User: Hpt domains typically relay a phosphoryl group through an exposed histidine. How does a minibinder fit around the histidine in this Hpt domain protein from Phycisphaeraceae?

Target: MSQVPEPLLSEFADDPDMRELVEMFVEELPGRVSSIEAALAEGLLEDLARLSHQLKGAAGGYGFMPITDAAREVEALAKSGAELDALRGEVDALLGLCRRAQA

Starting binder: PSPREREERRKEFLRLLHQLRDKLLNEAQDAVDEYVEAQGITDPAEISALEREAFGPVVELIRRMVKEYGGNITPETLQYLRDLINQ

Predicted starting complex, target first:
């Protein structure tokens, strides 16, 4: 084990008014990650685009713009019917950010 | 209200705020997507900046609701949030 990924903190991490709402979003992320993994594994591009679109809209408002940026790329590739290797690469990047997210 | 009732109201308040926030953020994102397409904008940094601008008012609205109502949550406040979510 040569390194541990740095946590991705919300832009609102030090905002007491937003803390519990950010926690709720982060608690939902494992379910969203699982749904996106399943859509990719089954080649369900319409579902992948829909799930990525939803995450794109939600993440930035909870202070996770890197997730919005990554979800935008996945949505675009899924809608365009991009090559599976390119799509898998972008999905792996998105899910890596989601797994690093902390409230 | 009893301590149990206050806690139940707080949980429902946060749940409704989370739903309202998601709804408004999705609407803001859809508006940005439509604008970006209509204007032919392709630069990721420019799109990200537009998204931040669109999300800001939603974040501020939700923050104000936490500050204004979070200390004393009434059934009227909860119904108001449900009405906003359903419009």
């Amino acid at each position: 084990m040569s390194q541990v990924p740095e946590p991705l903190l919300s832009e609102f991490a030090d905002d007491p008014d937003m803390r519990e709402l950010v926690e709720m979003f982060v608690e939902e992320l494992p379910g969203r990650v699982s749904s996106i993994e399943a859509a990719l594994a089954e080649g369900l591009l319409e579902d992948l685009a829909r799930l990525s679109h939803q995450l794109k809209g939600a993440a930035g408002g909870y202070g996770f713009m890197p997730i919005t940026d990554a979800a935008r790329e996945v949505e675009a590739l899924a809608k365009s019917g991009a090559e599976l290797d390119a799509l898998r690469g972008e999905v792996d990047a998105l899910l890596g950010l989601c797994r690093r997210a902390q409230a | 209200p009893s301590p149990r009732e206050r806690e139940e109201r707080r949980k429902e308040f946060l749940r409704l705020l989370h739903q309202l926030r998601d709804k408004l953020l999705n609407e803001a994102q859809d508006a940005v997507d439509e604008y970006v397409e209509a204007q032919g904008i392709t630069d990721p940094a420019e799109i990200s900046a537009l998204e931040r601008e669109a999300f800001g008012p939603v974040v501020e609205l939700i923050r104000r609701m936490v500050k204004e109502y979070g200390g004393n949550i009434t059934p009227e406040t909860l119904q108001y949030l449900r009405d906003l979510i359903n419009q």

Model: The binder's first helix hydrogen-bonds to it, target His53, through Asp30 and runs past target Gly57, Gly61 and Tyr62. Its second helix reaches target Phe12, Met65 and several charged residues. All structures and binding changes here come from a model's predictions, with nothing measured.

User: Does binding rise after V66E?

Model: No, it is predicted to fall. Binder Val66, in the second helix, rests against target Asp17. Glutamate loses that contact and approaches target Glu20, so repulsion is a likely cause. The starting design remains the current lead.

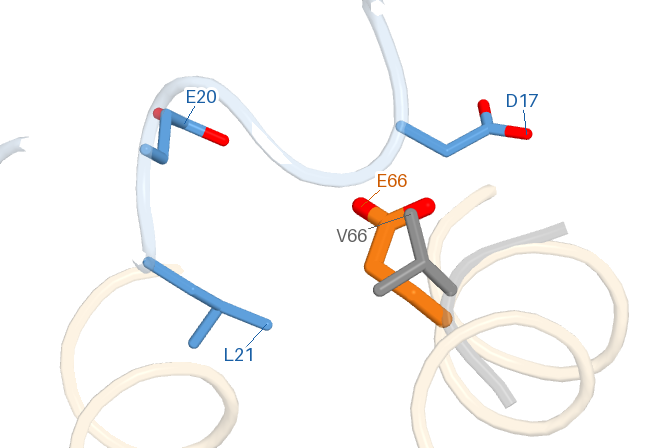
V66E near target Asp17 and Glu20, with the old side chain gray, the new one orange and target residues blue. The close-ups each come from a single predicted structure, whose polar contacts are dashed; the text goes by what most predictions agree on, which may be fewer bonds.

User: Is R52H affinity-enhancing, affinity-reducing or affinity-neutral?

Model: Neutral, by prediction. The second helix trades a salt bridge to target Glu11 for a hydrogen bond and packing against Glu11 and Met65, apparently an even exchange. Arginine stays.

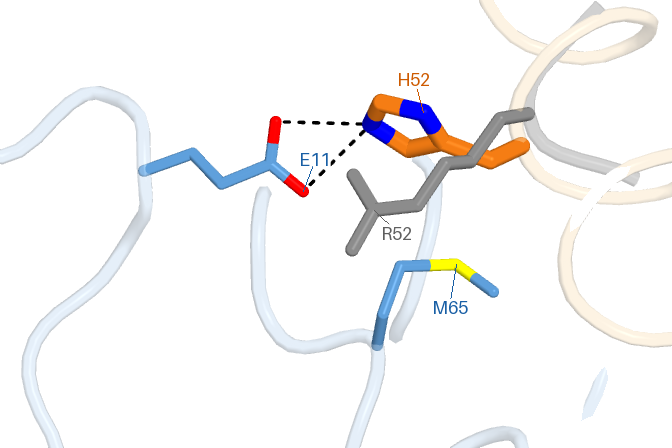
R52H beside target Glu11 and Met65.

User: Does R15L+F55L compromise binding?

Model: Yes, predicted binding weakens, so both substitutions are dropped. First-helix position 15 only grazes target Met24 either way. In the second helix, Phe55 covers target Gly60 and Met65, while leucine keeps only Gly60. Binder Leu25 also loses target Ala58. Neither substitution can be blamed individually.

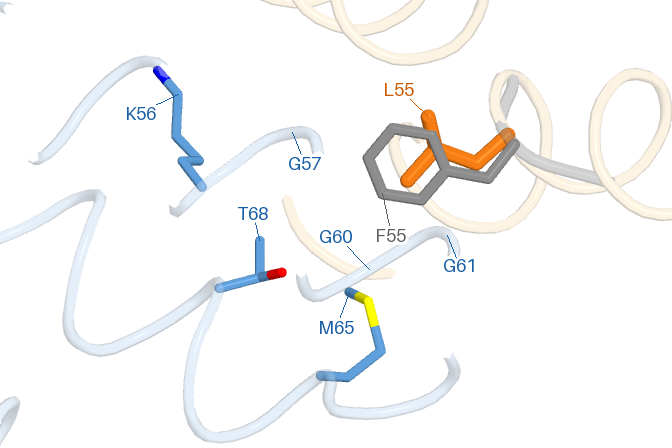
F55L near target Gly60 and Met65.

User: Does binding rise with V66K?

Model: No, it stays flat in the model, although lysine forms a salt bridge with target Glu20 and a hydrogen bond to the Asp17 backbone. This acidic patch seems to tolerate positive charge better than negative, without rewarding it. Valine stays.

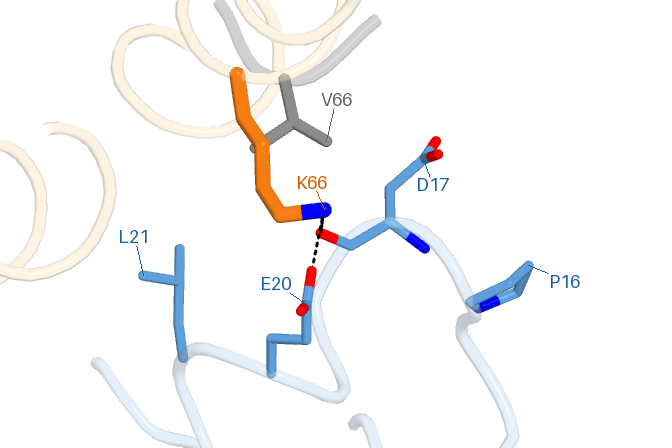
V66K near target Asp17 and Glu20.

User: How would you categorise N26Q?

Model: As affinity-enhancing in the prediction, making this mutant the current lead. In the first helix, asparagine skims target Gln54, Gly57 and Ala58, and glutamine skims His53, Gln54 and Gly57. The longer amide may reach the histidine more easily, but such light contacts do not really explain the gain.

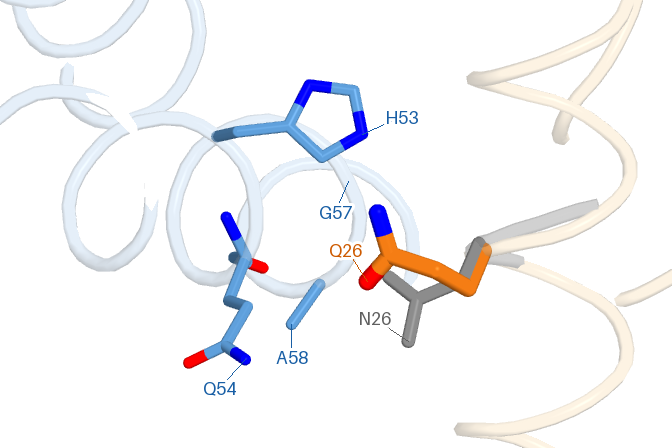
N26Q near target His53, Gln54 and Gly57.

User: Tell me if R10Y+H18Y compromises binding.

Model: It doesn't; predicted binding strengthens, and both first-helix substitutions join the current lead. Tyr10 replaces a salt bridge to target Glu20 with a hydrogen bond and packing. Like histidine, Tyr18 contacts target Met24, Glu28 and Tyr62 and hydrogen-bonds to Glu28. It gives up the hydrogen bond to Tyr62 but adds target Leu21 and Phe25. Covering more hydrophobic surface plausibly helps, though the two tyrosines' contributions cannot be separated.

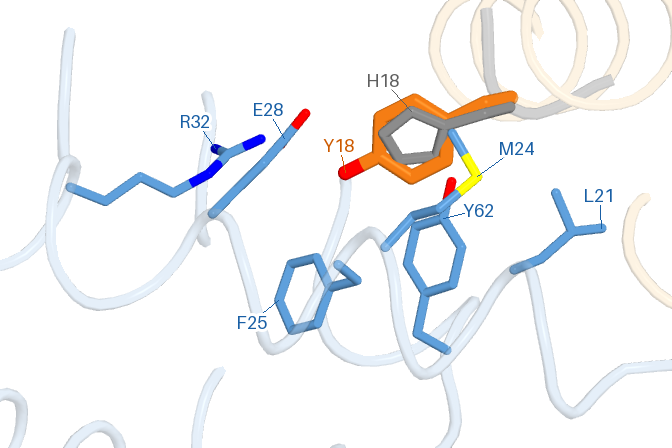
H18Y among target Leu21, Met24, Phe25, Glu28 and Tyr62.

User: Does binding rise after R21M?

Model: Yes, it is predicted to rise, and this mutant becomes the current lead. First-helix Arg21 hydrogen-bonds to the target Gly61 backbone and leans on Tyr62. Methionine loses that bond but nestles against target Met18, Gly61 and Tyr62. Binder Leu25 and Ile62 also pick up contacts with target Tyr62 and Met18, respectively. A flexible, uncharged chain probably suits these greasy surroundings better.

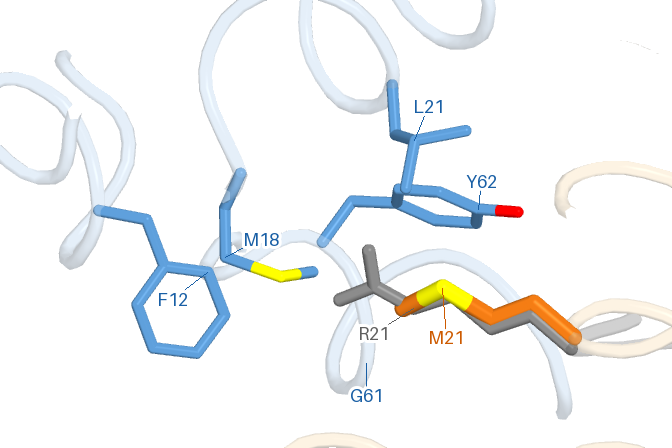
R21M among target Met18, Gly61 and Tyr62.

User: Which category fits Q29S?

Model: Affinity-neutral, as modelled. Shortening this first-helix residue keeps target Gly57 but loses Lys56. Binder Gln26 gains a backbone hydrogen bond to Gly57, while binder Met21 loses target Gly61, so the changes may cancel. Glutamine stays.

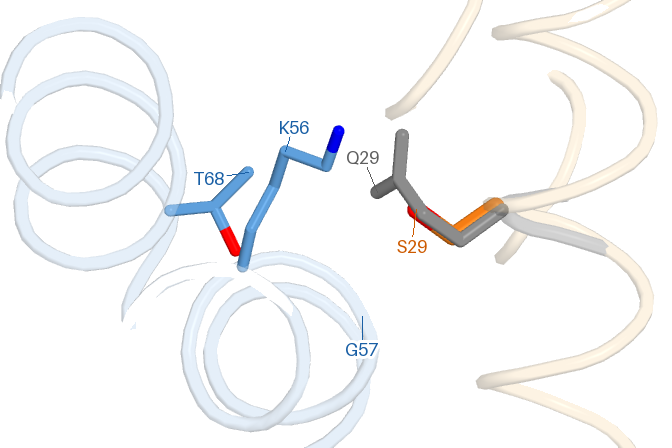
Q29S near target Lys56 and Gly57.

User: Does E51S compromise binding?

Model: No, predicted binding is intact. Second-helix Glu51 pairs with target Arg72 but sits near the negative Asp69. Serine hydrogen-bonds to Arg72, perhaps shedding attraction and repulsion in similar measure. The current lead is unchanged.

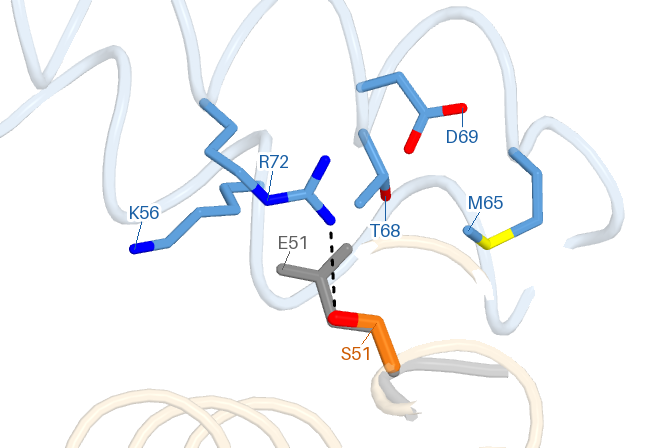
E51S near target Asp69 and Arg72.

User: Does L17A+P44K raise binding?

Model: No, the prediction stays flat, and neither is kept. First-helix position 17 hardly reaches target Leu21 with either side chain. In the second helix, Pro44 brushes target Arg72, whereas lysine forms a salt bridge with Glu73. Possibly offsetting that, binder Lys67 loses its bridge to target Asp17, and binder Ile62 loses target Met18.

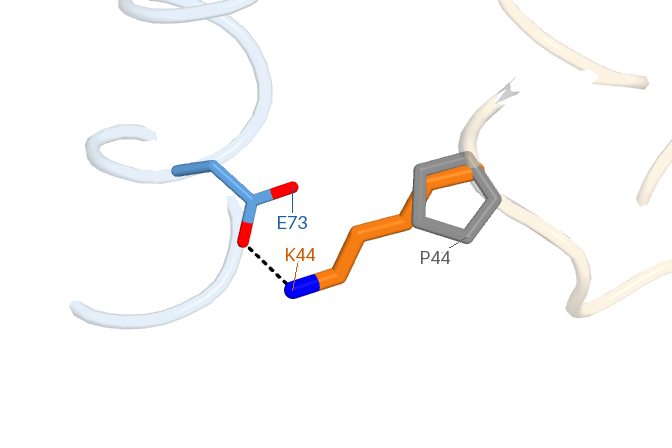
P44K beside target Glu73.

User: How would you classify P44I+V59F?

Model: As neutral for predicted affinity, so neither carries forward. Isoleucine, like proline, only brushes target Arg72. Second-helix Val59 contacts target Phe12, Met18 and Gly61; phenylalanine keeps the first two, and binder Met21 also loses Gly61. Binder Leu14 and Leu17 gain target Leu21, so packing seems to shift without improving.

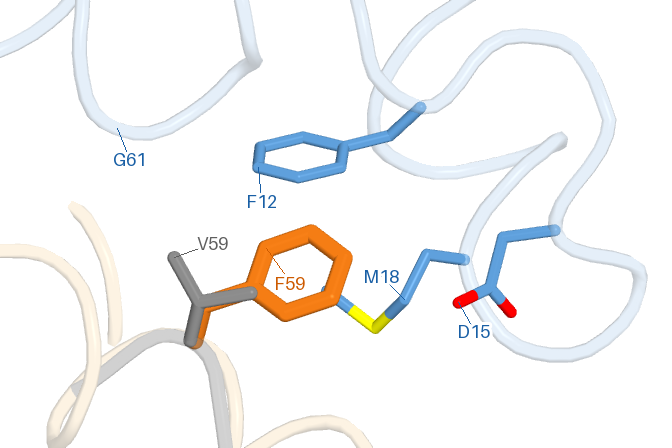
V59F near target Phe12, Met18 and Gly61.

User: Is binding compromised by L25I?

Model: No, it holds in the model. First-helix Leu25 lies on target Ala58, Gly61 and Tyr62, while isoleucine lies on Gly57 and Gly61. Glycines leave the target backbone exposed, and either hydrophobic shape can apparently cover it. Leucine stays.

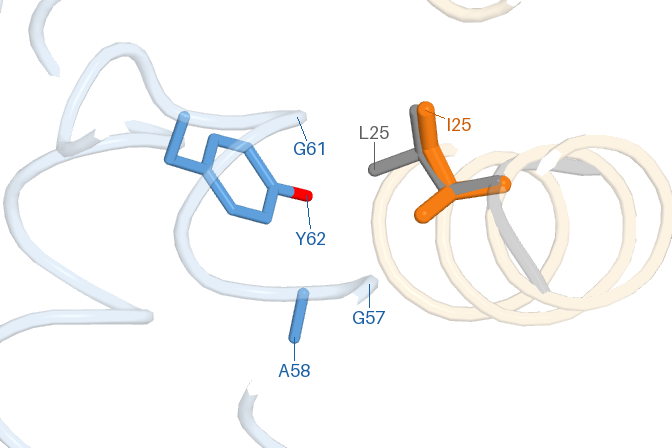
L25I over target Gly57, Ala58, Gly61 and Tyr62.

User: Does binding go up with I47R?

Model: No, it is predicted to stay level. Arginine keeps this second-helix position's packing against target Arg72 while bringing positive charge near both Arg72 and Lys56. Solvent may screen the repulsion. Isoleucine stays.

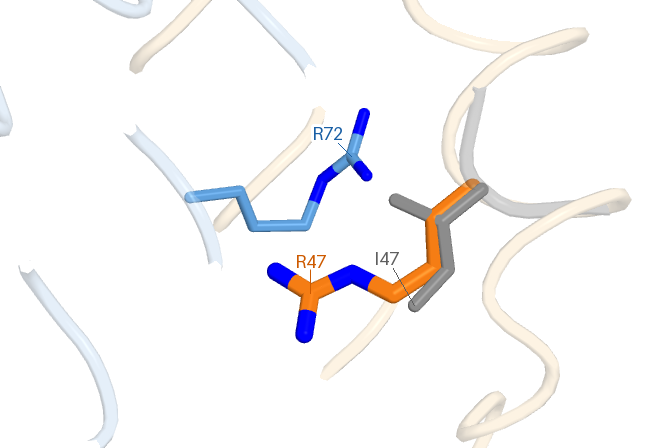
I47R beside target Arg72.

User: Categorise I47W+S48A.

Model: Affinity-neutral, by prediction, and not adopted. Tryptophan rests on target Arg72 as isoleucine does. Next door, alanine removes serine's hydrogen bond to target Asp69, suggesting that bond is dispensable, at least in this pairing.

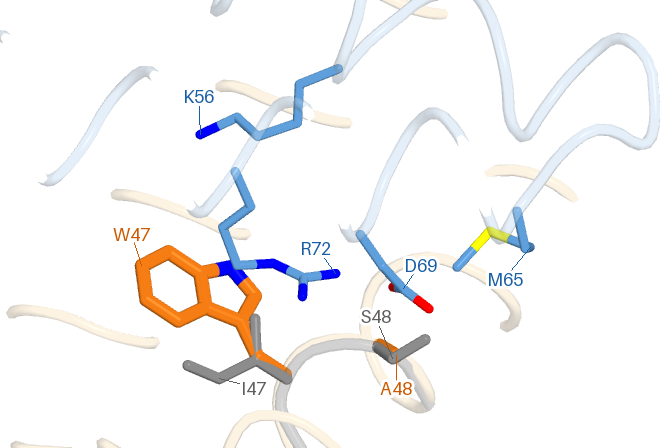
I47W+S48A near target Asp69 and Arg72.

User: Tell me whether F55S compromises binding.

Model: No, computed binding is intact, though phenylalanine stays. The ring covers target Gly60, Gly61 and Met65, whereas serine scarcely reaches Gly61. The contacts do not explain this tolerance. It cautions against blaming position 55 alone for the R15L+F55L result, although that mutant has a different parent.

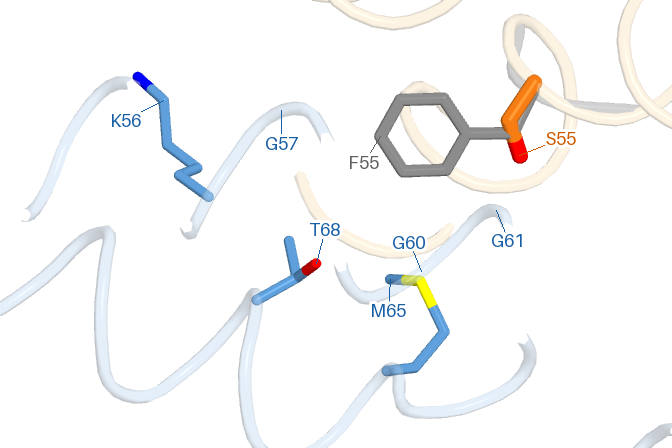
F55S near target Gly60, Gly61 and Met65.

User: Does binding rise after I47T+V59A?

Model: No, it stays flat in the prediction, and neither is kept. Threonine still meets target Arg72. Alanine retains target Phe12 but loses Met18 and Gly61, and binder Ile62 also loses Met18. This second-helix packing appears forgiving.

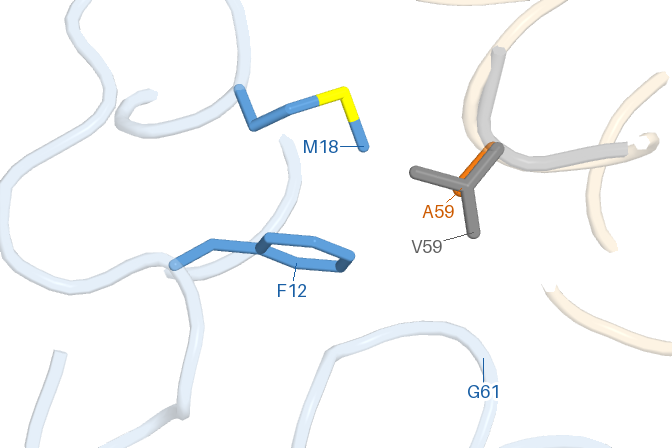
V59A near target Phe12, Met18 and Gly61.

User: Which design comes out best overall?

Model: The one carrying R10Y+H18Y+R21M+N26Q, all in the first helix. It is predicted to bind far better than the start, with a confidently modelled interface.

Final binder: PSPREREERYKEFLRLLYQLMDKLLQEAQDAVDEYVEAQGITDPAEISALEREAFGPVVELIRRMVKEYGGNITPETLQYLRDLINQ

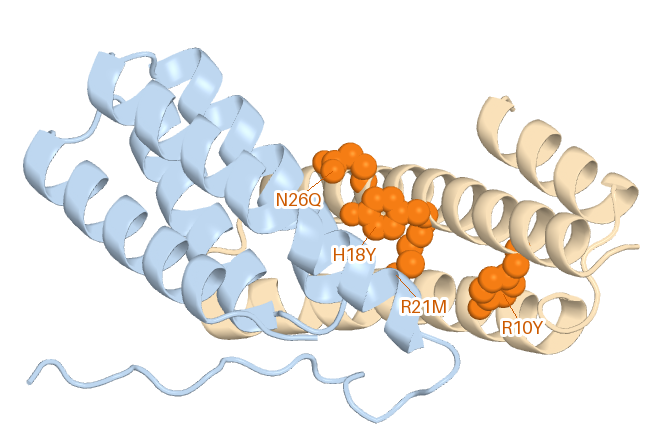
The final complex, with the target pale blue, the binder pale orange and substituted side chains as orange spheres.

User: What does this target want from a binder?

Model: The predictions favor hydrophobic coverage around target Tyr62. That means methionine at binder position 21, against target Met18 and Gly61, and leucine or isoleucine at 25, over the glycines. They also favor tyrosines at binder 10 and 18, as a pair, the first meeting target Glu20 and the second spanning the Leu21, Met24 and Phe25 patch while hydrogen-bonding to Glu28.

Glutamine is preferred to asparagine at binder 26. In the final model it joins binder Asp30 in hydrogen-bonding to target His53, while binder Asp33 pairs with target Lys56.

The second helix tolerates varied side chains, and its added salt bridges bring no predicted gain. The changes to avoid are glutamate at binder 66, beside target Asp17 and Glu20, and the R15L+F55L combination.